# Shaping a minibinder around a loop tryptophan

A tryptophan sits in a loop of our target, an MmcQ/YjbR family DNA-binding protein, right after a glycine and a lysine. It offers a binder both a broad ring to lean on and a nitrogen that can donate a hydrogen bond. Nothing here has been tested at the bench: all structures and effects on binding are computed predictions.

The target: MINRNEIFAYVKEKFDSEPDYPWLKFPNYAVLRHNGNGKWYGLIMNVPRIKLGLSGEGSIDIINLKCDPGFNSLLRNEQGILPAYHMNKEHWITIVLDSLFPKEEIYNLINWSYDLTK

The starting binder, 68 residues long: MSVEEARREFEKALDKLFGENAEEAKRALAKVDDETAVKAYEDYRRTGDKDALYFALALSGFNNVPMQ

Predicted structure:
């Protein structure tokens, strides 16, 4: 498991990237975008578990990342991976941050999303 | 840009992006609040990234929200 602050530290060190909060109505929705062209490579949201089809009460942090459609179906077999929430499901996936999905694999997927969106 | 300009330009972008499905997308856009619609179009105009437009439409229930 990983939290959003660990992701922010990682992308700051790796890409000199900082979160952007474009919507006043959603102050905790963080867009991760390239410095040069502004394209999105990640989106962090806090979402009620029921909206994600998850058991339990309350809300949970997710990250949406871009991925190749071929890998999308394979990744969806993993614990903590969901069809993209609020993004195009062919090209994006959702990762539940407080899950058993390995932190190191989350970093790998962030790197791949960054490369796919440059 | 004004709300009226942003919504008009957003609809033009939907015609290009959704073709035959543009009317469904425009109905979804009509449910989106002004601030979200303007911010989404300004992001799209600046970056060329249609993901901002799709996100705004998804907030109104486009593509069967809540997502499963």
């Amino acid at each position: 498991m990983i939290n959003r602050n660990e992701i922010f530290a990682y992308v700051k060190e790796k890409f000199d990237s900082e979160p952007d909060y474009p919507w006043l109505k959603f102050p905790n929705y963080a867009v991760l975008r390239h410095n040069g062209n502004g394209k999105w490579y990640g989106l962090i949201m806090n979402v009620p578990r029921i909206k994600l089809g998850l058991s339990g009460e309350g809300s949970i942090d997710i990250i949406n990342l871009k991925c190749d459609p071929g890998f999308n179906s394979l990744l969806r077999n993993e614990q903590g991976i969901l069809p993209a929430y609020h993004m195009n499901k062919e090209h994006w996936i959702t990762i539940v941050l407080d899950s058993l999905f390995p932190k190191e694999e989350i970093y790998n997927l962030i790197n791949w999303s960054y490369d796919l969106t440059k | 840009m004004s709300v009226e300009e942003a919504r008009r330009e957003f609809e033009k972008a939907l015609d290009k992006l959704f073709g035959e499905n543009a009317e469904e997308a425009k109905r979804a856009l009509a449910k989106v609040d002004d601030e979200t619609a303007v911010k989404a179009y300004e992001d799209y105009r600046r970056t060329g990234d249609k993901d901002a437009l799709y996100f705004a439409l998804a907030l109104s229930g486009f593509n069967n929200v809540p997502m499963q």

That tryptophan is the target's W40. The binder meets it mainly with helices 3 and 4 and the loop between them. In each round, a script makes substitutions in the incumbent, the best design so far, and they carry forward only if the variant replaces it.

## Round 1: Y54→V/A58→L/L59→N/M67→Y

Judged against the starting design, this variant's predicted hold on the target is far looser, so it is dropped. In the incumbent's helix 4, Y54 lies against target H86, M87 and N88, A58 against target H86, and L59 against target F26. Binder M67, in the tail, has no stable partner. The variant cannot be placed reliably. Disturbing neighbouring helix contacts together is a plausible cause, but no single substitution can be blamed.

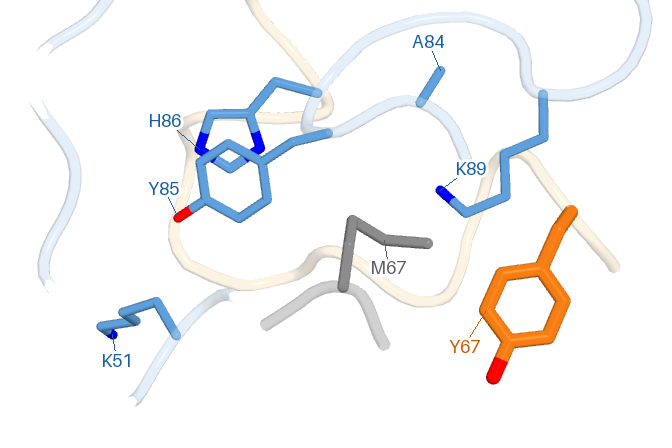
M67→Y, with the variant overlaid on the earlier pose, shows the old side chain in gray, the new in orange, and target residues including Y85, H86 and K89 in blue. Each close-up shows one of several predicted models, with close polar atoms joined by dashes; the discussion ignores those that don't recur across predictions.

## Round 2: D49→E/A52→V

Here's my read on D49→E/A52→V: probably no real difference in predicted affinity, so the incumbent stays. Binder loop residue D49 rests on target K39 and hydrogen-bonds to the W40 backbone, whereas the longer glutamate only grazes that lysine. In helix 4, valine keeps alanine's contact with target W40. Binder V65 also gains a contact with target N88, which may offset the loss.

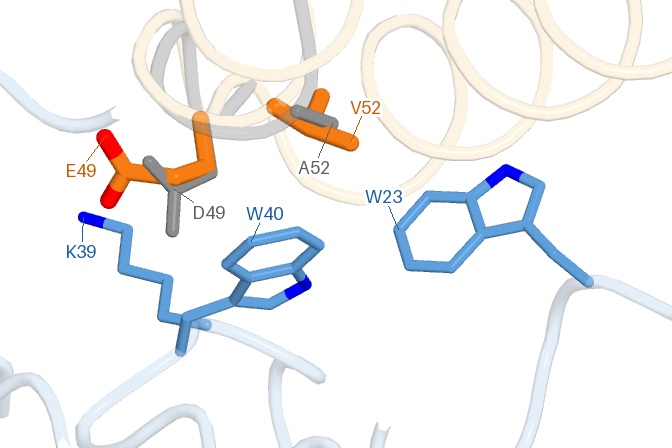
D49→E/A52→V beside target W23, K39 and W40.

## Round 3: D49→Y/D51→W

The modelled effect of D49→Y/D51→W on binding is strongly negative, and neither is kept. Binder D51, in helix 4, touches target M87 and hydrogen-bonds to target W92. With both aspartates turned into bulky aromatics, no dependable pose emerges, perhaps because of crowding and lost hydrogen bonds.

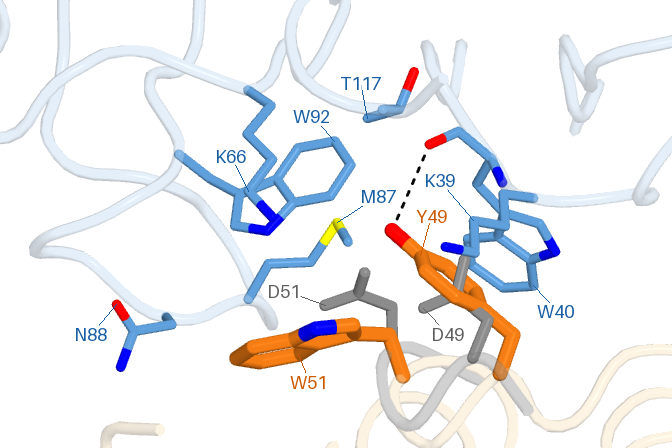
D49→Y/D51→W among target residues including K39, W40, K66 and W92.

## Round 4: A58→V

Against the incumbent, the A58→V variant's computed hold is looser, so alanine stays. Either side chain contacts target H86 from helix 4. Along that helix, however, A52 leaves target W40 while L59 picks up target W23. A branched side chain may be enough to change how the helix sits.

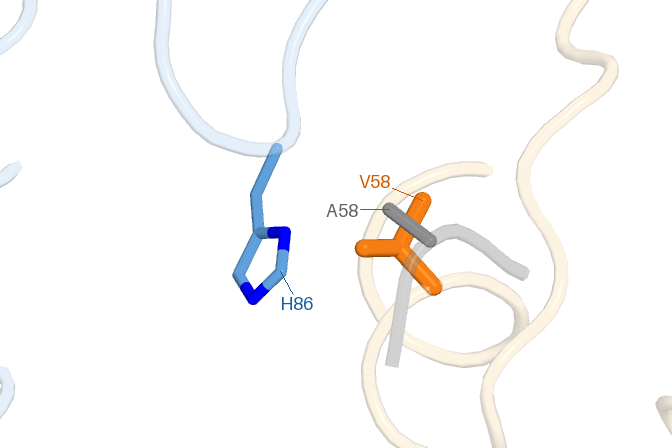
A58→V next to target H86.

## Round 5: P66→E/M67→I

My read on P66→E/M67→I: probably no real change in predicted affinity. Neither binder tail position engages the target consistently, before or after, so there seems little to gain or lose. The starting design remains the incumbent.

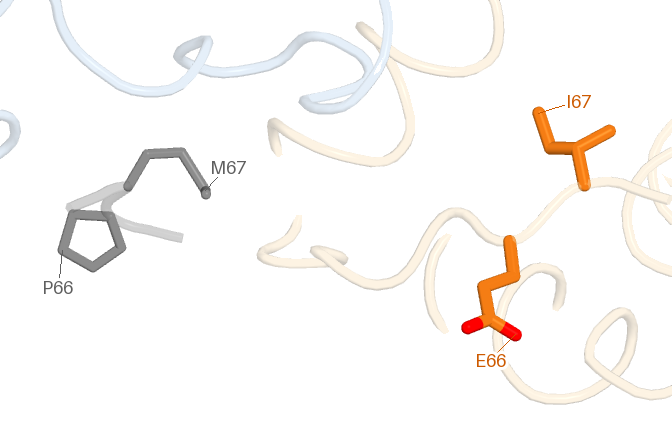
P66→E/M67→I, with the old binder overlaid on the new pose and no target residue near enough to draw.

## Round 6: V65→F

The predicted effect of V65→F on binding is positive, and this variant becomes the incumbent. Valine in the binder's tail has no lasting partner, but phenylalanine reaches target M87 and N88. The backbone of binder M67 also gains a hydrogen bond to target H91. The larger ring appears to bridge a gap and settle the tail onto this target loop.

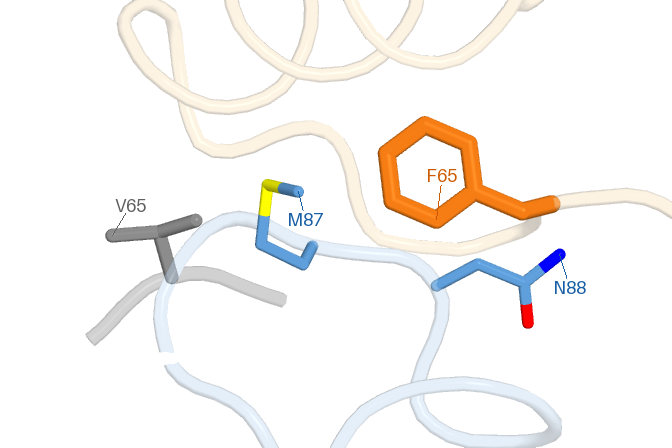
V65→F by target M87 and N88, with the old binder overlaid on the new pose.

## Round 7: K39→Q/A40→E/L59→M/P66→E

Beside the new incumbent, this variant's modelled hold is much looser, and it is discarded. In the incumbent's helix 3, K39 brushes target P22 and W23, while A40 has no regular contact. Binder L59 meets target F26, and the backbone of binder P66 hydrogen-bonds to target N88. The variant has no trustworthy pose, so its contacts cannot identify the cause.

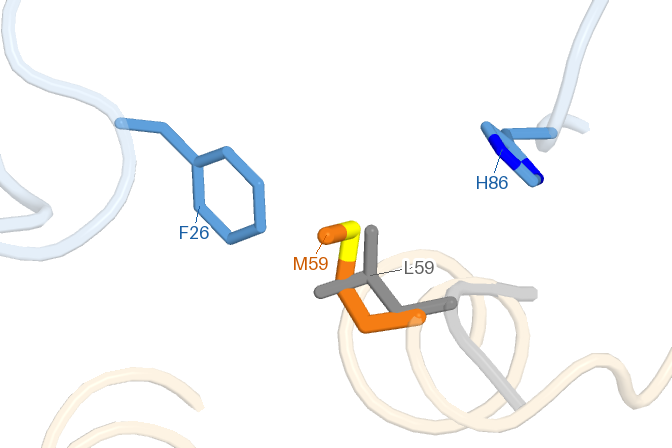
L59→M near target F26 and H86.

## Round 8: S2→T/F65→I

I read S2→T/F65→I as a probable loss of predicted affinity, so F65 stays. Binder position 2 is off the interface either way. Isoleucine at 65 still reaches target N88 but misses M87, and binder D49 slips off target K39. The likely lesson is that a flat ring covers more of this loop than a branched aliphatic group can.

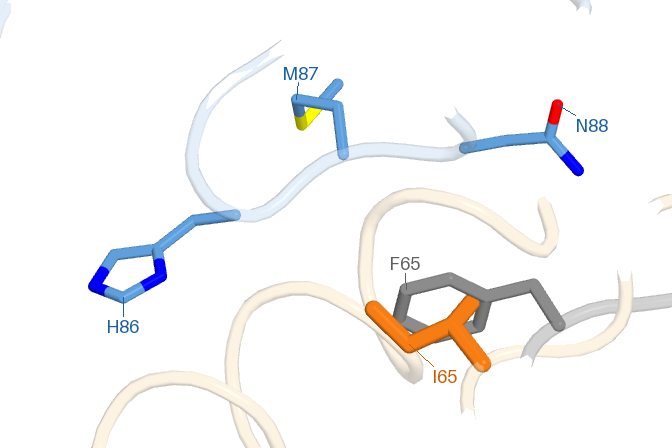
F65→I alongside target H86, M87 and N88.

## Round 9: D33→F/F65→L

The computed effect of D33→F/F65→L on binding is sharply negative, and the incumbent stands. The pair removes both the salt bridge from binder loop residue D33 to target K25 and the ring lying on target M87 and N88. The variant finds no convincing pose, and either change could be responsible.

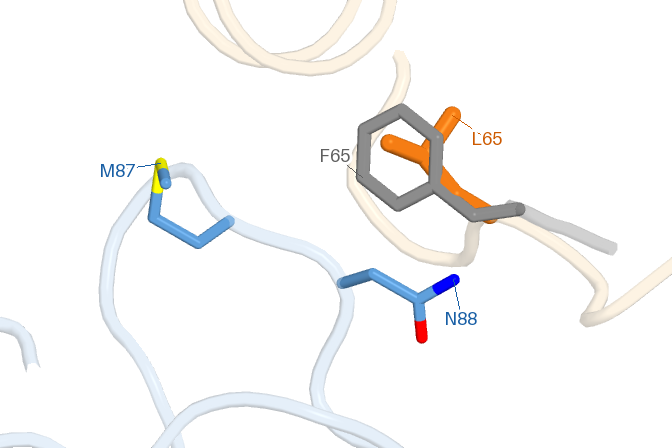
F65→L at target M87 and N88, with the variant overlaid on the earlier pose.

## Round 10: D49→Y/M67→Q

Compared with the incumbent, this variant's predicted hold is neither firmer nor looser, so it is not adopted. Tyrosine gives up the hydrogen bond to target W40's backbone but makes one to target N37, while binder D51 switches from target W92 to that backbone. In the tail, Q67 loses the bond to target H91 and only skims E90. These trades seem to cancel.

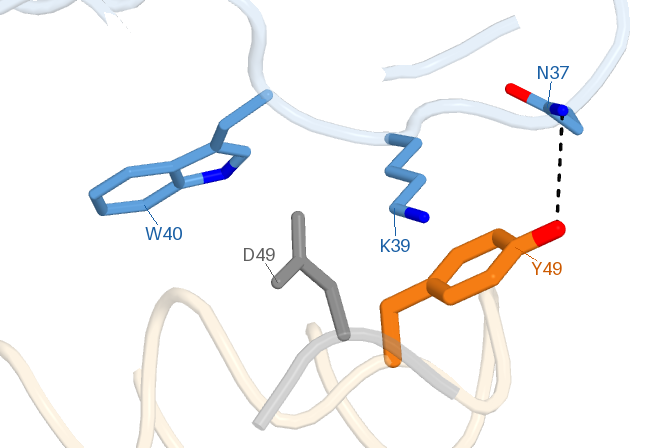
D49→Y with target N37, K39 and W40.

## Round 11: A58→S/L59→M

Here's my read on A58→S/L59→M: probably a gain in predicted affinity, and both carry forward. Alanine simply touches target H86, whereas serine stays small and adds hydrogen bonds to the histidine's side chain and backbone. Flexible methionine keeps leucine's contact with target F26 and reaches H86 too.

Farther away, binder E35 gains a hydrogen bond to target L24's backbone, and binder D51 a salt bridge to target K66. A closer fit around the histidine may explain the gain, though the two substitutions cannot be credited separately.

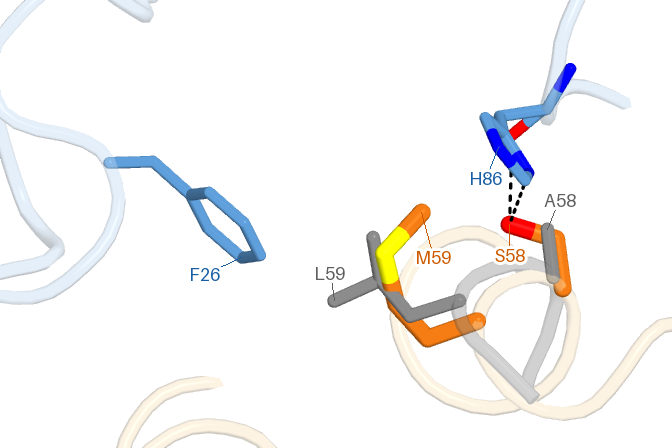
A58→S/L59→M facing target F26 and H86.

## Round 12: K50→P/N64→E

The expected effect of K50→P/N64→E on binding is negative, so both are dropped. Neither binder position holds the target directly, before or after. Yet binder D49 trades its contacts with target W40 for a salt bridge to target K39, and binder E35 loses its bond to target L24. Proline at the start of helix 4 may reshape the adjoining loop.

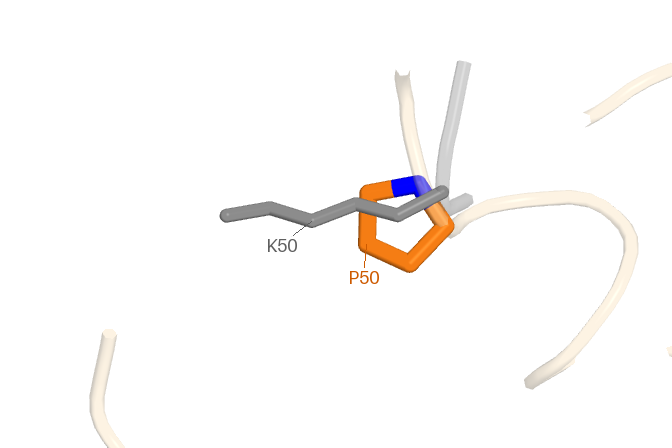
K50→P, with no target residue close enough to show.

## Round 13: D49→N

Judged against the incumbent, the D49→N variant's modelled hold is looser, and aspartate stays. Asparagine still touches target W40 but loses the backbone hydrogen bond and the contact with target K39. Binder M67 also leaves target E90. Charge alone is an unlikely explanation, since uncharged tyrosine is tolerated in round 10, where new hydrogen bonds may compensate.

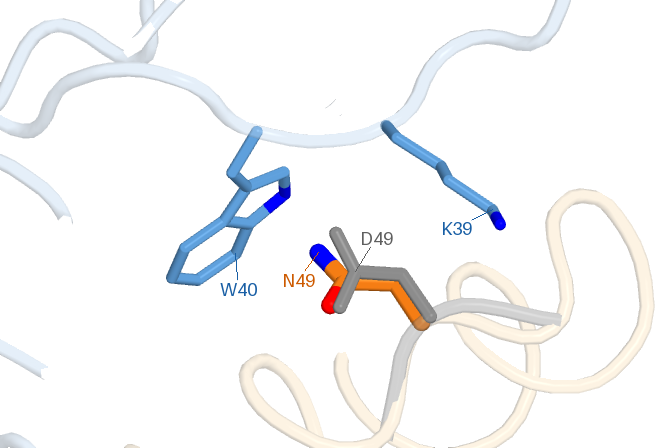
D49→N beside target K39 and W40.

## Round 14: K39→F/T47→H/F55→T/P66→N

My read on this set: probably a large loss in predicted affinity, so none is kept. Binder F55, on helix 4, nests among target W23, Y29, W40, L43, M45, H86 and M87. Threonine offers only a hydrogen bond to the H86 backbone, and the binder shifts.

On helix 3, F39 and H47 broaden their contacts, while tail residue N66 loses proline's backbone bond to target N88. Emptying the hydrophobic pocket is an obvious suspect, but it is not isolated here.

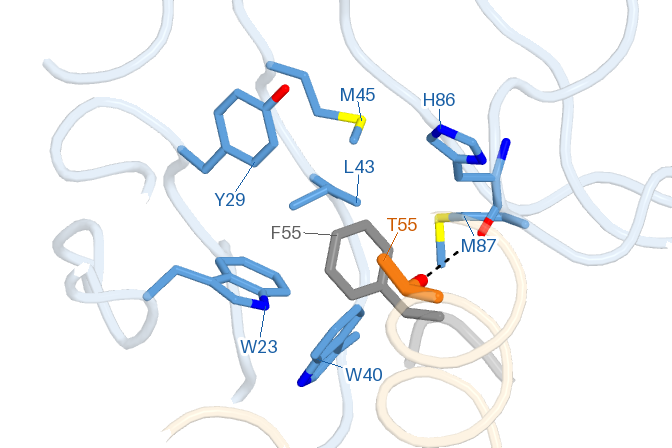
F55→T amid target W23, Y29, W40, L43, M45, H86 and M87.

## Round 15: K31→E/T36→I/M59→E/N63→E

The predicted effect of these substitutions on binding is positive, making this the new incumbent. On helix 3, isoleucine settles against target K25 and F26, which threonine hardly reaches. On helix 4, glutamate exchanges methionine's packing for a hydrogen bond to target H86. Binder E63 just brushes target K89, and E31, in helix 2, stays off the interface.

Binder F55 gains a backbone hydrogen bond to target H86, though binder S58 loses hydrogen bonds there and binder D33 loses its salt bridge. Better nonpolar contact at 36 and a new acceptor for the histidine plausibly help, but the credit belongs to the whole set.

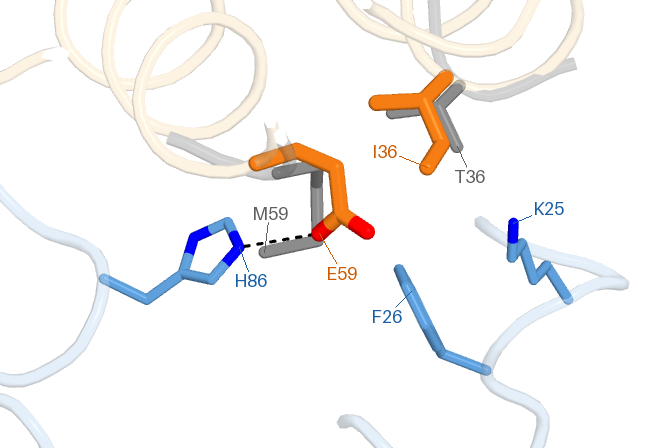
M59→E and T36→I with target K25, F26 and H86.

## Round 16: E35→V/D51→R/F55→N/E63→D

Against the incumbent, this variant's computed hold is far looser, and it is set aside. With no reliable pose, we can only reason from the old contacts. Valine cannot make binder E35's hydrogen bonds to the backbone of target L24 and K25. Arginine reverses the charge facing target K66, and asparagine puts a polar group where F55 fills the pocket. Any of these could hurt, while binder E63 has little contact to lose.

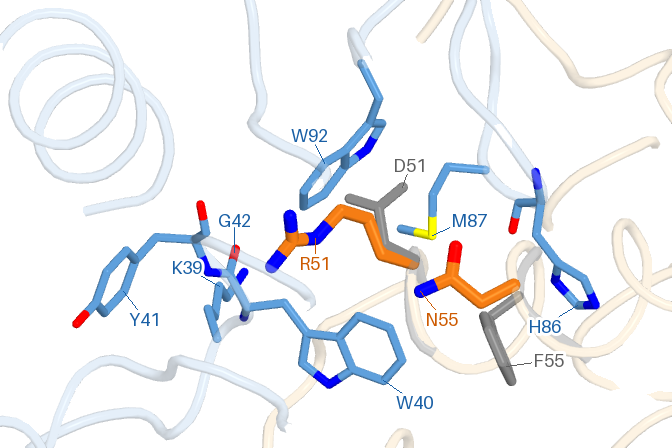
F55→N and D51→R, with the variant overlaid on the earlier pose, near target residues including W40, H86, M87 and W92.

## Round 17: D33→R/S58→M

I read D33→R/S58→M as a probable steep drop in predicted affinity, so the incumbent stays. Binder D33 lightly touches target K25, and binder S58 sits against target H86. The variant cannot be positioned with confidence. Arginine may repel the lysine, and methionine may be too big, in keeping with the valine and leucine variants at 58.

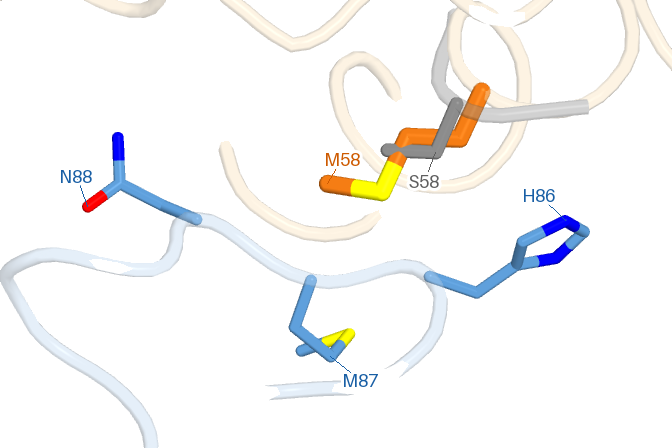
S58→M by target H86, M87 and N88.

## Round 18: K39→F

The modelled effect of K39→F on binding is strongly negative, and the binder keeps its lysine. That helix 3 residue leans on target W23, while phenylalanine also reaches P22 and W40. Despite further gains elsewhere, binder D49 loses its contacts with target K39 and W40. The ring may dislodge the binder's loop, though the contacts do not fully explain so large a drop.

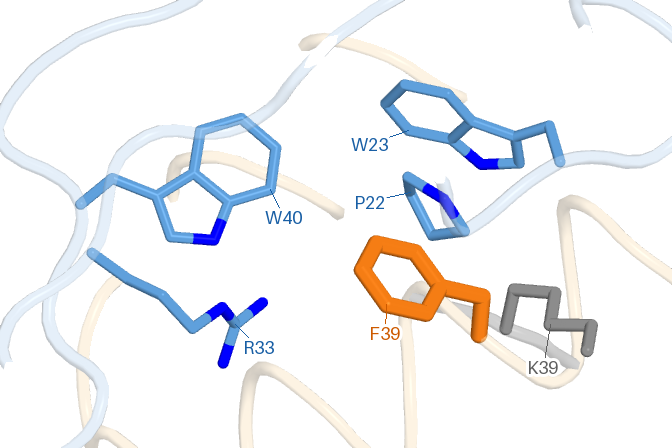
Binder K39→F among target P22, W23, R33 and W40.

## Round 19: D43→G/D49→S

Judged against the incumbent, this variant's predicted hold is far looser, so it is dropped. Binder D43, in helix 3, forms a salt bridge with target R33 and a hydrogen bond with W40, whose backbone binder D49 also holds. Neither glycine nor serine maintains a contact, and binder D51 loses its salt bridge to target K66. Stripping the tryptophan's polar partners is the likely cost, and glycine may also weaken the helix.

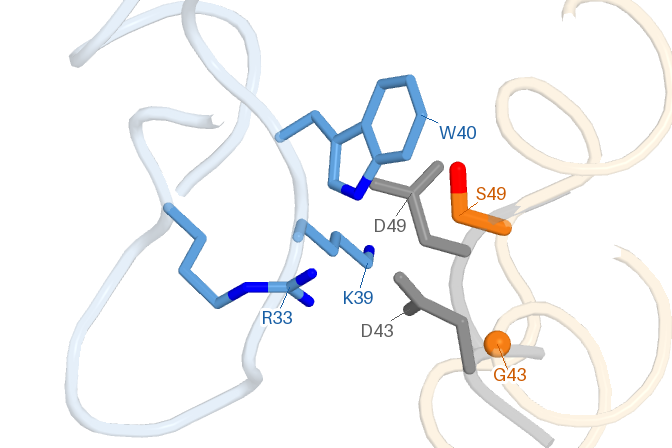
D43→G/D49→S near target R33, K39 and W40.

## What this target wants

The best design overall comes from round 15 and is predicted to bind far better than the start, with a confidently modelled interface. Its net substitutions are K31→E/T36→I/A58→S/L59→E/N63→E/V65→F.

The final binder: MSVEEARREFEKALDKLFGENAEEAKRALAEVDDEIAVKAYEDYRRTGDKDALYFALSESGFENFPMQ

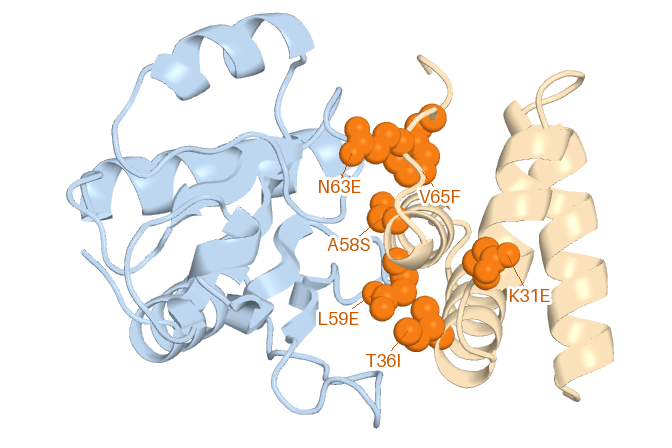
The final complex, with the target pale blue, the binder pale orange, and side chains that differ from the start as orange spheres.

The predictions favor an aromatic anchor ringed by polar contacts. Binder F55 fills the hydrophobic pocket lined by target W23, W40 and their neighbours. Around it, the binder's acidic side chains find partners: E35 at the backbone of target L24 and K25, D43 at target R33 and W40, D49 at target W40's backbone, and D51 at target K66 and W92. Of these binder positions, only 49 is ever changed alone, so the case for the others rests on contacts and combined substitutions.

At the target's H86 loop, the predictions favor a small residue such as serine at binder position 58 and phenylalanine at 65. A hydrogen-bond acceptor at 59 and a nonpolar side chain at 36, facing target K25 and F26, do well as part of a set.

They argue against bulk at binder position 58, phenylalanine in place of binder K39, a small polar replacement for F55, and removing the aspartates around target W40 without supplying other hydrogen bonds.